# Reading an Interface: A Nanobody Against an Acyl Carrier Protein

## The target and the starting pose

The target is an acyl carrier protein from Hyphomicrobiales, a member of the family that carries growing acyl chains during fatty acid synthesis.

Target sequence: MSTSTTKLADIIREALELPDTYPADKLMYSETPGWDSLAHMRIVAAVEEHFNIMMELDDITDFSDYDKGRAILIRHGV

The binder is a nanobody, a single antibody domain that usually meets its target through three variable loops, CDR1, CDR2 and CDR3, set on a conserved framework. Residues are numbered sequentially along each chain as shown, not by an antibody scheme.

Starting design: EVQLVESGGGLVQAGGSLRLSCVASGIIIEDYDLAWYRQPPGNERDWVATIMKTSTDYADSVKGRFTVSRDNAKNTLYLQMNSLEPEDTATYYCWDADSKIWGQGTLVTVSS

Predicted complex (target, then binder):
Amino acid sequence: MSTSTTKLADIIREALELPDTYPADKLMYSETPGWDSLAHMRIVAAVEEHFNIMMELDDITDFSDYDKGRAILIRHGV
Amino acid sequence: EVQLVESGGGLVQAGGSLRLSCVASGIIIEDYDLAWYRQPPGNERDWVATIMKTSTDYADSVKGRFTVSRDNAKNTLYLQMNSLEPEDTATYYCWDADSKIWGQGTLVTVSS
Repeated sequence: MSTSTTKLADIIREALELPDTYPADKLMYSETPGWDSLAHMRIVAAVEEHFNIMMELDDITDFSDYDKGRAILIRHGV
Repeated sequence: EVQLVESGGGLVQAGGSLRLSCVASGIIIEDYDLAWYRQPPGNERDWVATIMKTSTDYADSVKGRFTVSRDNAKNTLYLQMNSLEPEDTATYYCWDADSKIWGQGTLVTVSS
């Protein structure tokens, strides 16, 4: 598992105040506790800052769970 | 040591087809997220396609013409390219998202 993949899950967990053992494949917008629209934008900002990327509007709307986030990072080469 | 080796590039006329291969060693391709990128002459590398365990994804410019796949028995990633256009001329790279390793690339030239 890549460092980028591990860090993405940690960013989401930290923003949502979840344990660092929370299963990455259970991280889902509007289903995972605390992942509402405000938290979503905090997550986006943290991802942009950590990976030094700029998520486009389509990326932000597509980012509905951990796997979608990973696909976005891959499209940005990170 | 992770290695990715692309092959299958060449000269092809517009409208033609090519299949690129990326043979992996040092990783088990089935477990990894992989991508194809391309670098047109004098330009930056552009994302082309991704294959993940759960999904595939394509750049808008290649959707419907290109198909990414893998053969786990041969530890090989493929890119089937159909209806090629001169704009598809580029060096094509496979990329392992987990290790951040690039292949050396294979050149595709599409003539009009």

Every structure here, and every gain, loss or tie in binding, is a computational estimate rather than a measurement.

In the starting pose, the nanobody sits on a helical stretch of the target running from Asp67 to His76, together with the chain end at Gly77 and Val78 and a few residues near the target's N-terminus. This surface mixes positive charge (Arg70, Arg75) with greasy side chains (Ala71, Ile74, Val78). The binder answers both. Its Asp33 in CDR1 forms a salt bridge with the target's Arg70, and its Asp57 in CDR2 forms another with Arg75. Met52 and Thr50 in CDR2 and Trp95 and Ala97 in CDR3 all pack against the target's Ile74, and Trp95 also covers Gly77 and Val78. From the framework, the side chain of Tyr37 hydrogen-bonds to the target's backbone at Ile74 and Gly77, while Trp47 lies against Arg75. At the tip of CDR3, Asp98 touches the target's Ser2, and Lys100 hydrogen-bonds to Ser4 and packs on Val78.

## The tip of CDR3

The first variant carries S99N and K100N. If both are introduced into the binder, binding to the target is predicted to improve, and the pair is carried forward as the new incumbent. Position 99 has no lasting contact as serine, and as asparagine it only grazes the target's Met1. At position 100, the lysine's hydrogen bond to the target's Ser4 and its packing on Val78 both disappear, and Asp98 lets go of Ser2. On paper the interface loses more than it gains, so the contacts do not explain this result, and the two mutations cannot be told apart.

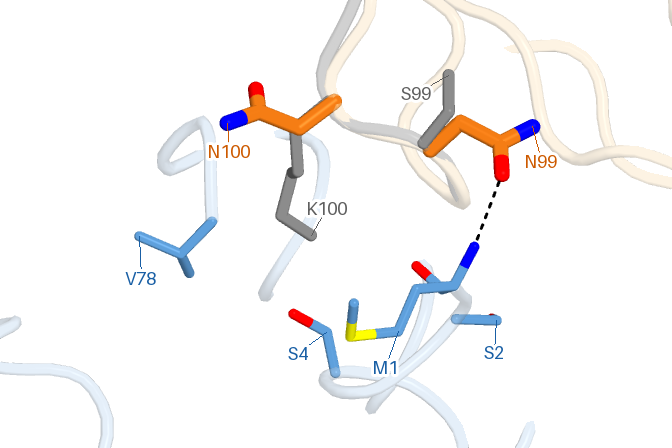
S99N and K100N at the tip of CDR3, with the old side chains in gray, the new ones in orange and the target's Met1, Ser2, Ser4 and Val78 in blue. Here and below, any dashes link polar atoms that lie close in one sampled model; the text goes by what most predictions agree on, which may be fewer bonds.

The next variant combines T54Q in CDR2 with D98Y in CDR3. Introduced into this binder, the pair is predicted to be a neutral change for binding, and the incumbent stays as it was. Thr54 makes only slight contact with the target's Asp67, and glutamine makes none that lasts. Asp98, which in the incumbent forms a salt bridge with the target's Arg70, becomes a tyrosine that packs on Thr3 instead. The new aromatic contact may offset the lost charge pair, since the binder's Asp33 also bridges to Arg70.

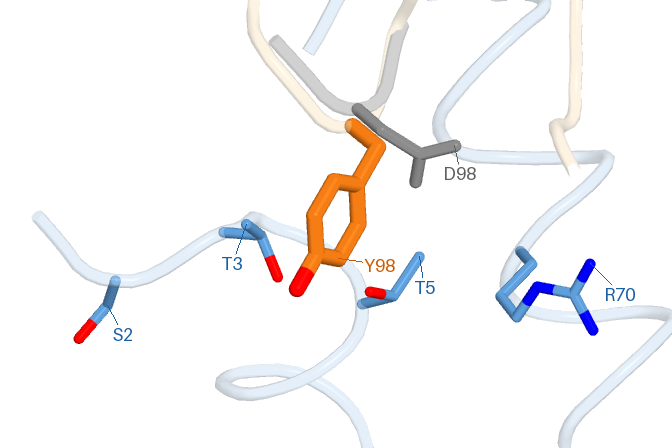
D98Y in CDR3, shown with the target's Ser2, Thr3, Thr5 and Arg70.

## CDR2 and the base of CDR3

The next variant pairs M52L with W95P. Together these mutations are predicted to compromise affinity for the target severely, and the incumbent is kept. In the incumbent, Met52 packs on the target's Asp67, Ala71 and Ile74, while Trp95 covers Ile74, Gly77 and Val78. The model no longer settles on a docked arrangement that can be trusted, so the new contacts cannot be read. Proline is much smaller than tryptophan and has no aromatic surface, which probably hurts, but the variant does not separate the two changes.

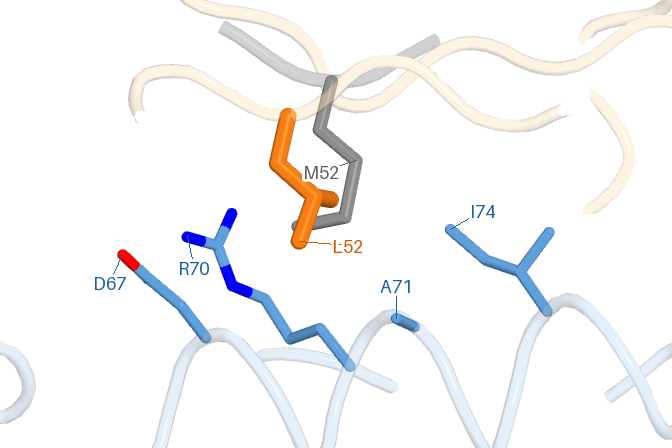
M52L in CDR2, shown with the target's Asp67, Arg70, Ala71 and Ile74.

Another variant brings together D57P in CDR2 with D98P and N99S in CDR3. Computed against the incumbent, the outcome is strongly negative for binding, and none of the three is retained. Asp57 and Asp98 hold salt bridges to the target's Arg75 and Arg70, while Asn99 lightly touches Met1. Proline carries no charge, so both salt bridges must go, a likely contributor to the loss. With no dependable pose for the variant, the share of each mutation stays unknown.

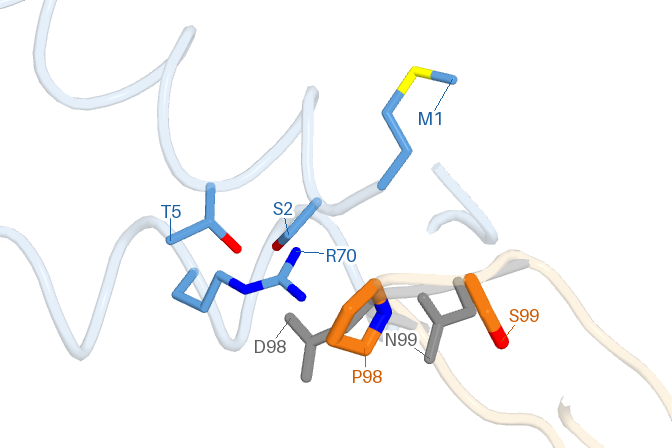
D98P and N99S laid onto the earlier design's pose, with the target's Met1, Ser2, Thr5 and Arg70.

Here M52Y is joined by W95I. If both are introduced into the binder, binding to the target is predicted to weaken greatly, so the incumbent stands. Both positions serve the greasy patch around the target's Ile74, Met52 from CDR2 and Trp95 from CDR3. Isoleucine is greasy too, but it is smaller than tryptophan and lacks the flat ring system, so it probably covers less of the target's Ile74, Gly77 and Val78. The predicted complex is too uncertain to show what Tyr52 does.

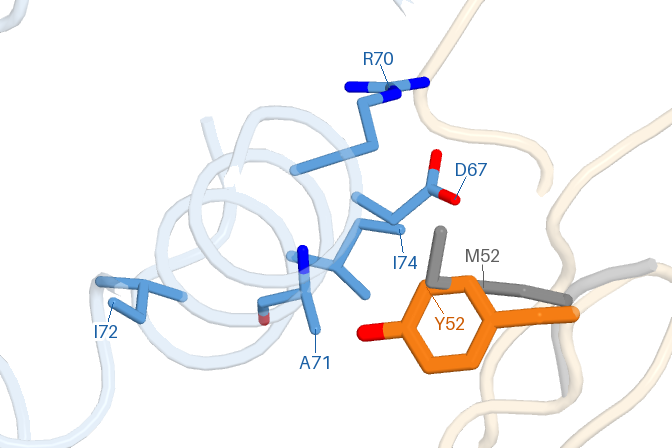
M52Y laid onto the earlier design's pose, with the target's Asp67, Arg70, Ala71, Ile72 and Ile74.

W95M comes next, on its own. Introduced into this binder, it is predicted to be a setback for binding, and Trp95 is retained. Here the pose can be read: Met95 keeps no lasting contact with the target, whereas Trp95 packs on Ile74, Gly77 and Val78. The disturbance spreads, too. The binder's Asp33 loses its packing on the target's Ile74, and Tyr37 trades its hydrogen bond to the backbone of Gly77 for simple packing there. Methionine is greasy and flexible, so greasiness alone does not seem to replace the broad aromatic surface.

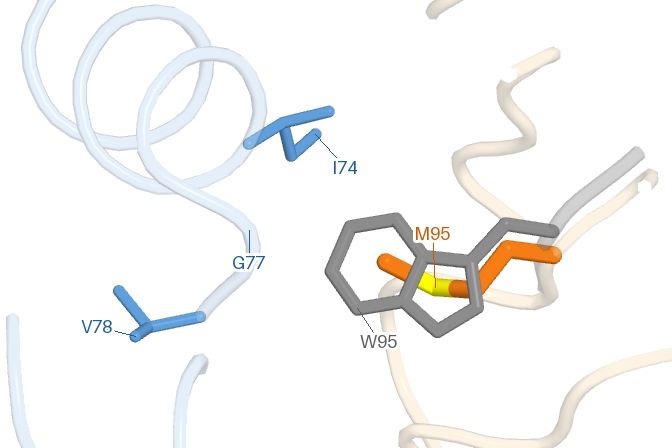
W95M at the base of CDR3, shown with the target's Ile74, Gly77 and Val78.

## Loops changed together

This variant has M52Y in CDR2 and D98R in CDR3. The two mutations are predicted to compromise affinity for the target heavily, and the incumbent is unchanged. Met52 gives up its place against the target's Asp67, Ala71 and Ile74, and Asp98 its salt bridge to Arg70. Arginine at position 98 has the same charge as the target's Arg70, so repulsion is a plausible part of the loss. The model offers no reliable docking to test that idea, and Tyr52 may matter as well.

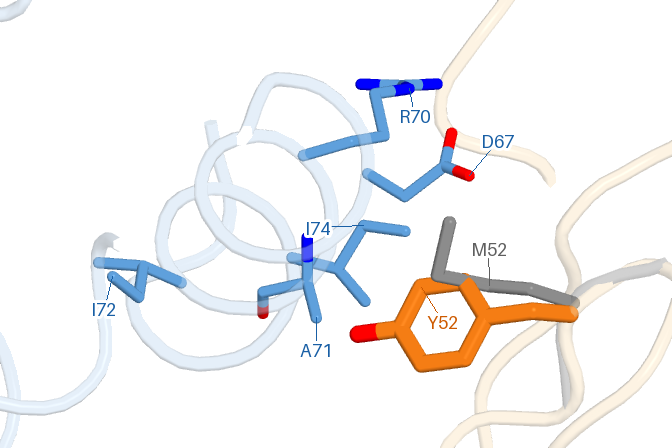
M52Y laid onto the earlier design's pose, with the target's Asp67, Arg70, Ala71, Ile72 and Ile74.

The following variant joins T50I in CDR2 to D98Y and N99M in CDR3. Computed against the incumbent, the outcome is strongly negative for binding, and nothing is carried forward. Thr50 packs on the target's Ile74, Asp98 pairs with Arg70, and Asn99 brushes Met1. D98Y has already appeared beside T54Q without a predicted loss, so it is unlikely to account for this result by itself. The trouble may lie in T50I, N99M or the combination. The contacts, unresolved here, do not say which.

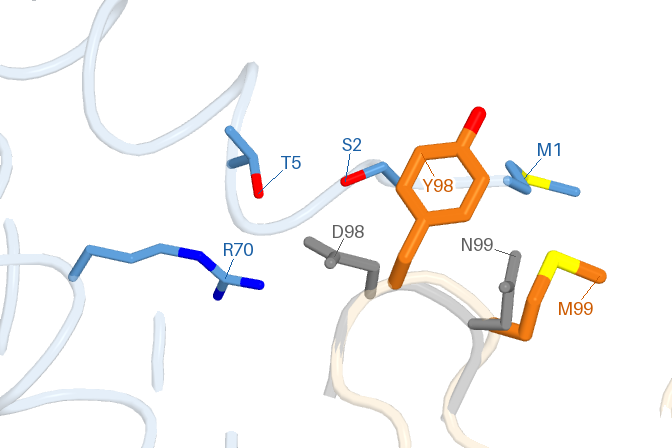
D98Y and N99M laid onto the earlier design's pose, with the target's Met1, Ser2, Thr5 and Arg70.

Next, D33P in CDR1 is combined with W95V and D98L in CDR3. If all three are introduced into the binder, binding to the target is predicted to weaken greatly, and the incumbent remains. Asp33 and Asp98 both form salt bridges with the target's Arg70, and Asp33 also packs on Ile74. Proline and leucine are uncharged, so Arg70 loses both acidic partners at once, while valine offers far less surface than Trp95. Any of these could contribute. No convincing pose emerges to divide the blame.

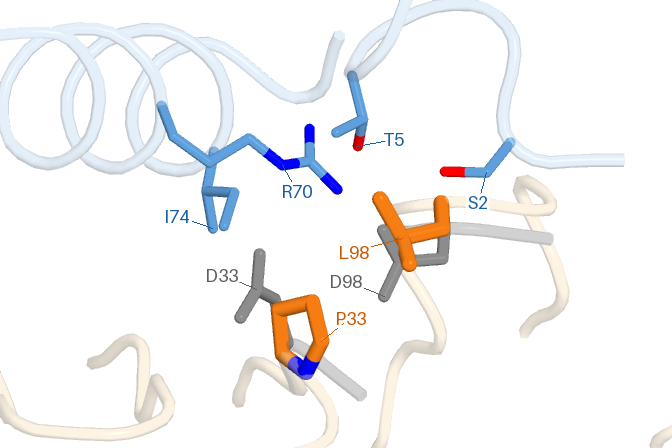
D33P and D98L laid onto the earlier design's pose, with the target's Ser2, Thr5, Arg70 and Ile74.

## Position 97 and its neighbours

A variant with M52L in CDR2 and A97F in CDR3 follows. Introduced into this binder, the pair is predicted to be a setback for binding, and the incumbent keeps Met52 and Ala97. The two positions move in opposite directions. Ala97 packs only on the target's Ile74, whereas Phe97 reaches Ser4, Arg70, Leu73 and Ile74, and its backbone hydrogen-bonds to Ser2. Leu52, by contrast, has only faint contact with Ala71 and Ile74 and none with Asp67. The weakened CDR2 contact may outweigh what Phe97 gains.

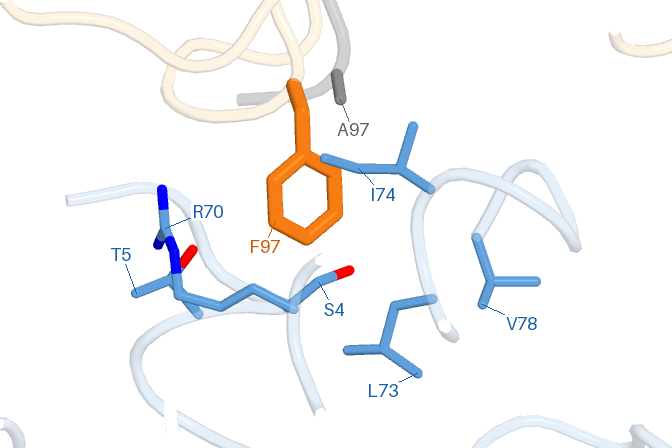
A97F in CDR3, shown with the target's Ser4, Thr5, Arg70, Leu73, Ile74 and Val78.

In the next variant, W95N and N99L both fall in CDR3. The two are predicted to compromise affinity for the target severely, and neither is kept. Trp95 packs on the target's Ile74, Gly77 and Val78, and Asn99 makes slight contact with Met1. Asparagine is small and polar, a poor match for the greasy surface Trp95 covers, which probably accounts for some of the loss. The effect of Leu99 cannot be isolated, as the docked arrangement is not dependable.

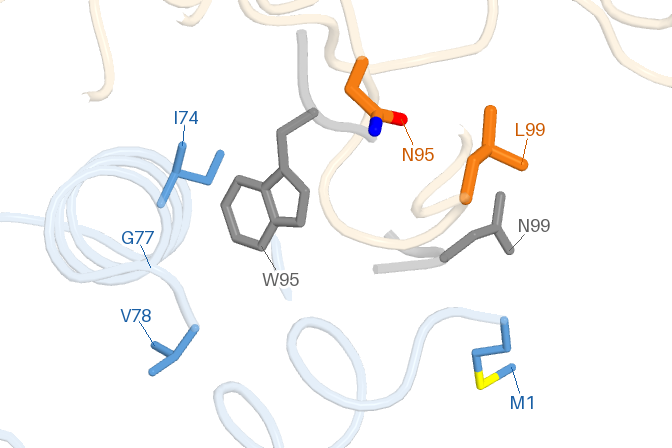
W95N and N99L in CDR3, shown with the target's Met1, Ile74, Gly77 and Val78.

Another variant takes T50I and T54R in CDR2 together with A97V in CDR3. Computed against the incumbent, the outcome is strongly negative for binding, and the incumbent stands. Thr50 and Ala97 both pack on the target's Ile74, while Thr54 only skims Asp67. An arginine near an aspartate might be expected to help, yet no trustworthy pose shows such a pairing. The contacts leave the loss unexplained, and it cannot be assigned to any one of the three.

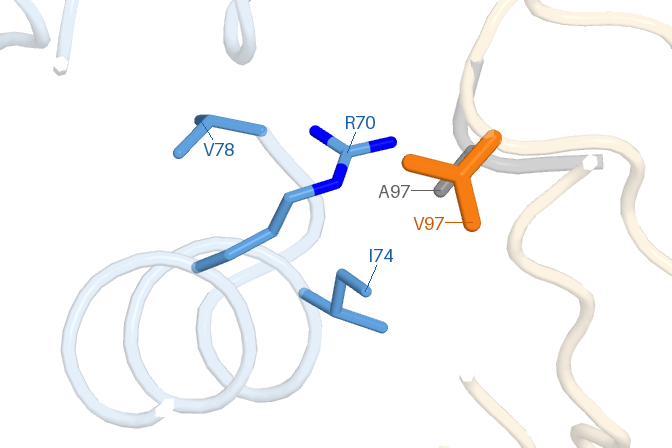
A97V in CDR3, shown with the target's Arg70, Ile74 and Val78.

L34A in CDR1 now appears with M52L in CDR2. If both are introduced into the binder, binding to the target is predicted to weaken greatly, and the incumbent is kept. Position 34 has no lasting contact with the target as leucine or as alanine. Leu52 still meets the target's Asp67, Ala71 and Ile74, but far more lightly than Met52 does. That thinner contact may contribute, though it hardly seems enough for so large a loss. An indirect effect of L34A remains possible.

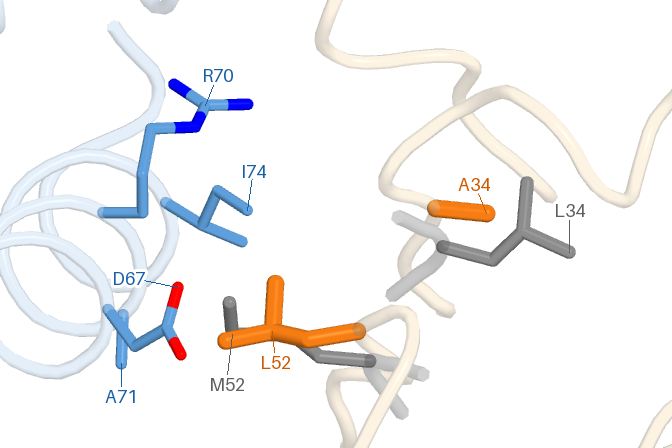
M52L and L34A, shown with the target's Asp67, Arg70, Ala71 and Ile74.

The next variant combines D33Y in CDR1 with A97L in CDR3. Introduced into this binder, the pair is predicted to be a major setback for binding, and the incumbent is unchanged. Asp33 both bridges to the target's Arg70 and packs on Ile74, which Ala97 also touches. Tyrosine has no negative charge to offer Arg70, so the lost salt bridge is a reasonable suspect. Leu97 might also be at fault, and the uncertain pose does not settle the matter.

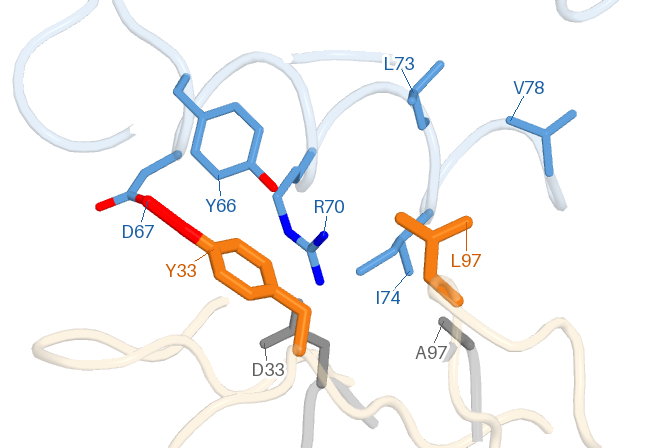
D33Y and A97L, shown with the target's Tyr66, Asp67, Arg70, Leu73, Ile74 and Val78.

## CDR2 and CDR3 against the helix

This variant contains I28T in CDR1, T50L in CDR2 and D98Q in CDR3. Together the three mutations are predicted to boost affinity for the target, and all are carried forward in a new incumbent. Position 28 has no lasting contact before or after. Leu50 packs on the target's Ala71 as well as Ile74, where Thr50 reaches only Ile74. Gln98 gives up the salt bridge to Arg70 for slight contact with Ser2 and Thr5. Leucine's larger greasy side chain suits the Ala71 and Ile74 surface and may drive the gain, but no variant tests it alone.

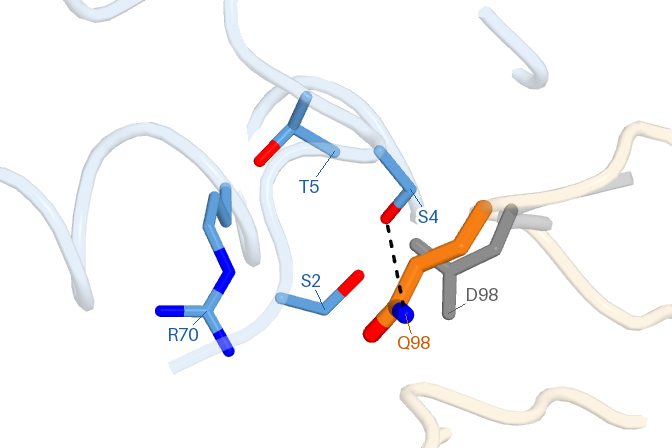
D98Q in CDR3, shown with the target's Ser2, Ser4, Thr5 and Arg70.

A97F returns, now alone on the new incumbent. Computed against that design, the outcome is positive for binding, and Phe97 is carried forward. Ala97 packs only on the target's Ile74. Phe97 spreads over Ser4, Thr5, Arg70, Leu73 and Ile74, although the binder's Met52 loses its own packing on Ile74. The larger aromatic side chain probably gains more surface than Met52 gives up. Because this is a single mutation, the predicted improvement belongs to A97F, at least in this background.

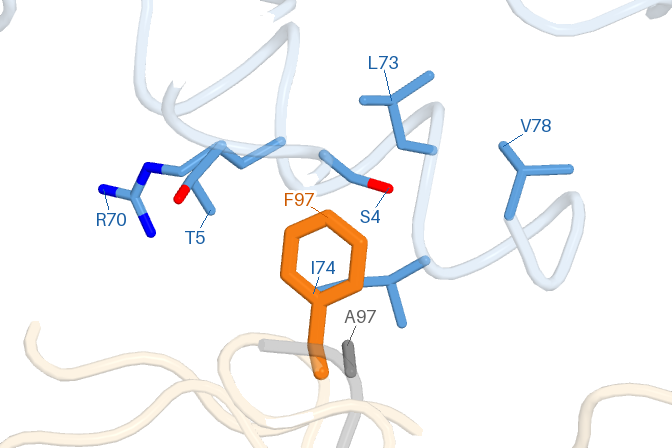
A97F in CDR3, shown with the target's Ser4, Thr5, Arg70, Leu73, Ile74 and Val78.

W95L is then made alone. If it is introduced into the binder, binding to the target is predicted to weaken greatly, and Trp95 stays. Trp95 packs on the target's Ile74, Gly77 and Val78, and the model finds no dependable arrangement once leucine replaces it. Leucine is greasy but smaller and not aromatic, so the likely loss is broad surface coverage.

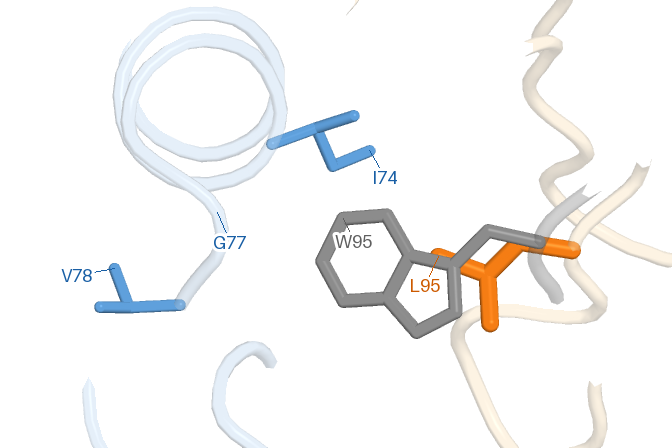
W95L at the base of CDR3, shown with the target's Ile74, Gly77 and Val78.

The best design overall is therefore the one that gained Phe97. It carries I28T, T50L, A97F, D98Q, S99N and K100N, and its binding is predicted to be far better than that of the starting design.

Final design: EVQLVESGGGLVQAGGSLRLSCVASGITIEDYDLAWYRQPPGNERDWVALIMKTSTDYADSVKGRFTVSRDNAKNTLYLQMNSLEPEDTATYYCWDFQNNIWGQGTLVTVSS

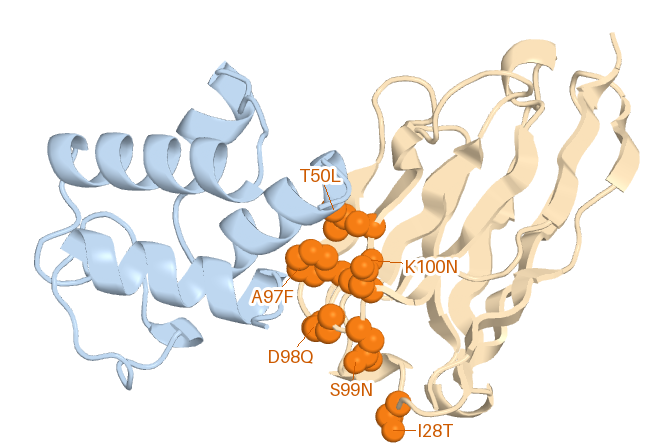
The whole final complex, with the target in pale blue, the binder in pale orange and the side chains that differ from the start as orange spheres.

## What this target wants from a binder

The predictions favor a binder that covers the target's greasy helix surface while answering its two arginines.

The clearest lesson is at position 95, which wants tryptophan. Every replacement there loses, and methionine and leucine do so as single mutations. Greasy, polar and proline substitutes all lack tryptophan's broad aromatic surface, which rests on the target's Ile74, Gly77 and Val78.

Position 97 favors phenylalanine, which reaches from the target's Ser4 to Ile74. Its benefit is isolated only in the later background; beside M52L it belongs to a losing pair. Valine and leucine at 97 also appear only in losing combinations, so their own effects are unknown.

In CDR2, leucine at position 50 looks promising against the target's Ala71 and Ile74, and isoleucine less so, but neither is tested alone. Methionine is the safest choice at position 52: leucine and tyrosine there appear only in losing variants, always in company.

For charge, the predictions favor keeping Asp33 opposite the target's Arg70 and Asp57 opposite Arg75. Replacements at both positions lose, though never in isolation. Position 98 is more forgiving. Tyrosine can be neutral there and glutamine sits in the best design, so a second acid facing Arg70 seems dispensable while Asp33 remains. Arginine at 98 is best avoided, given the like charge.

Asparagines at 99 and 100 are worth keeping, for reasons the contacts do not reveal. That is a useful caution: a list of contacts guides design, but it does not account for every predicted gain.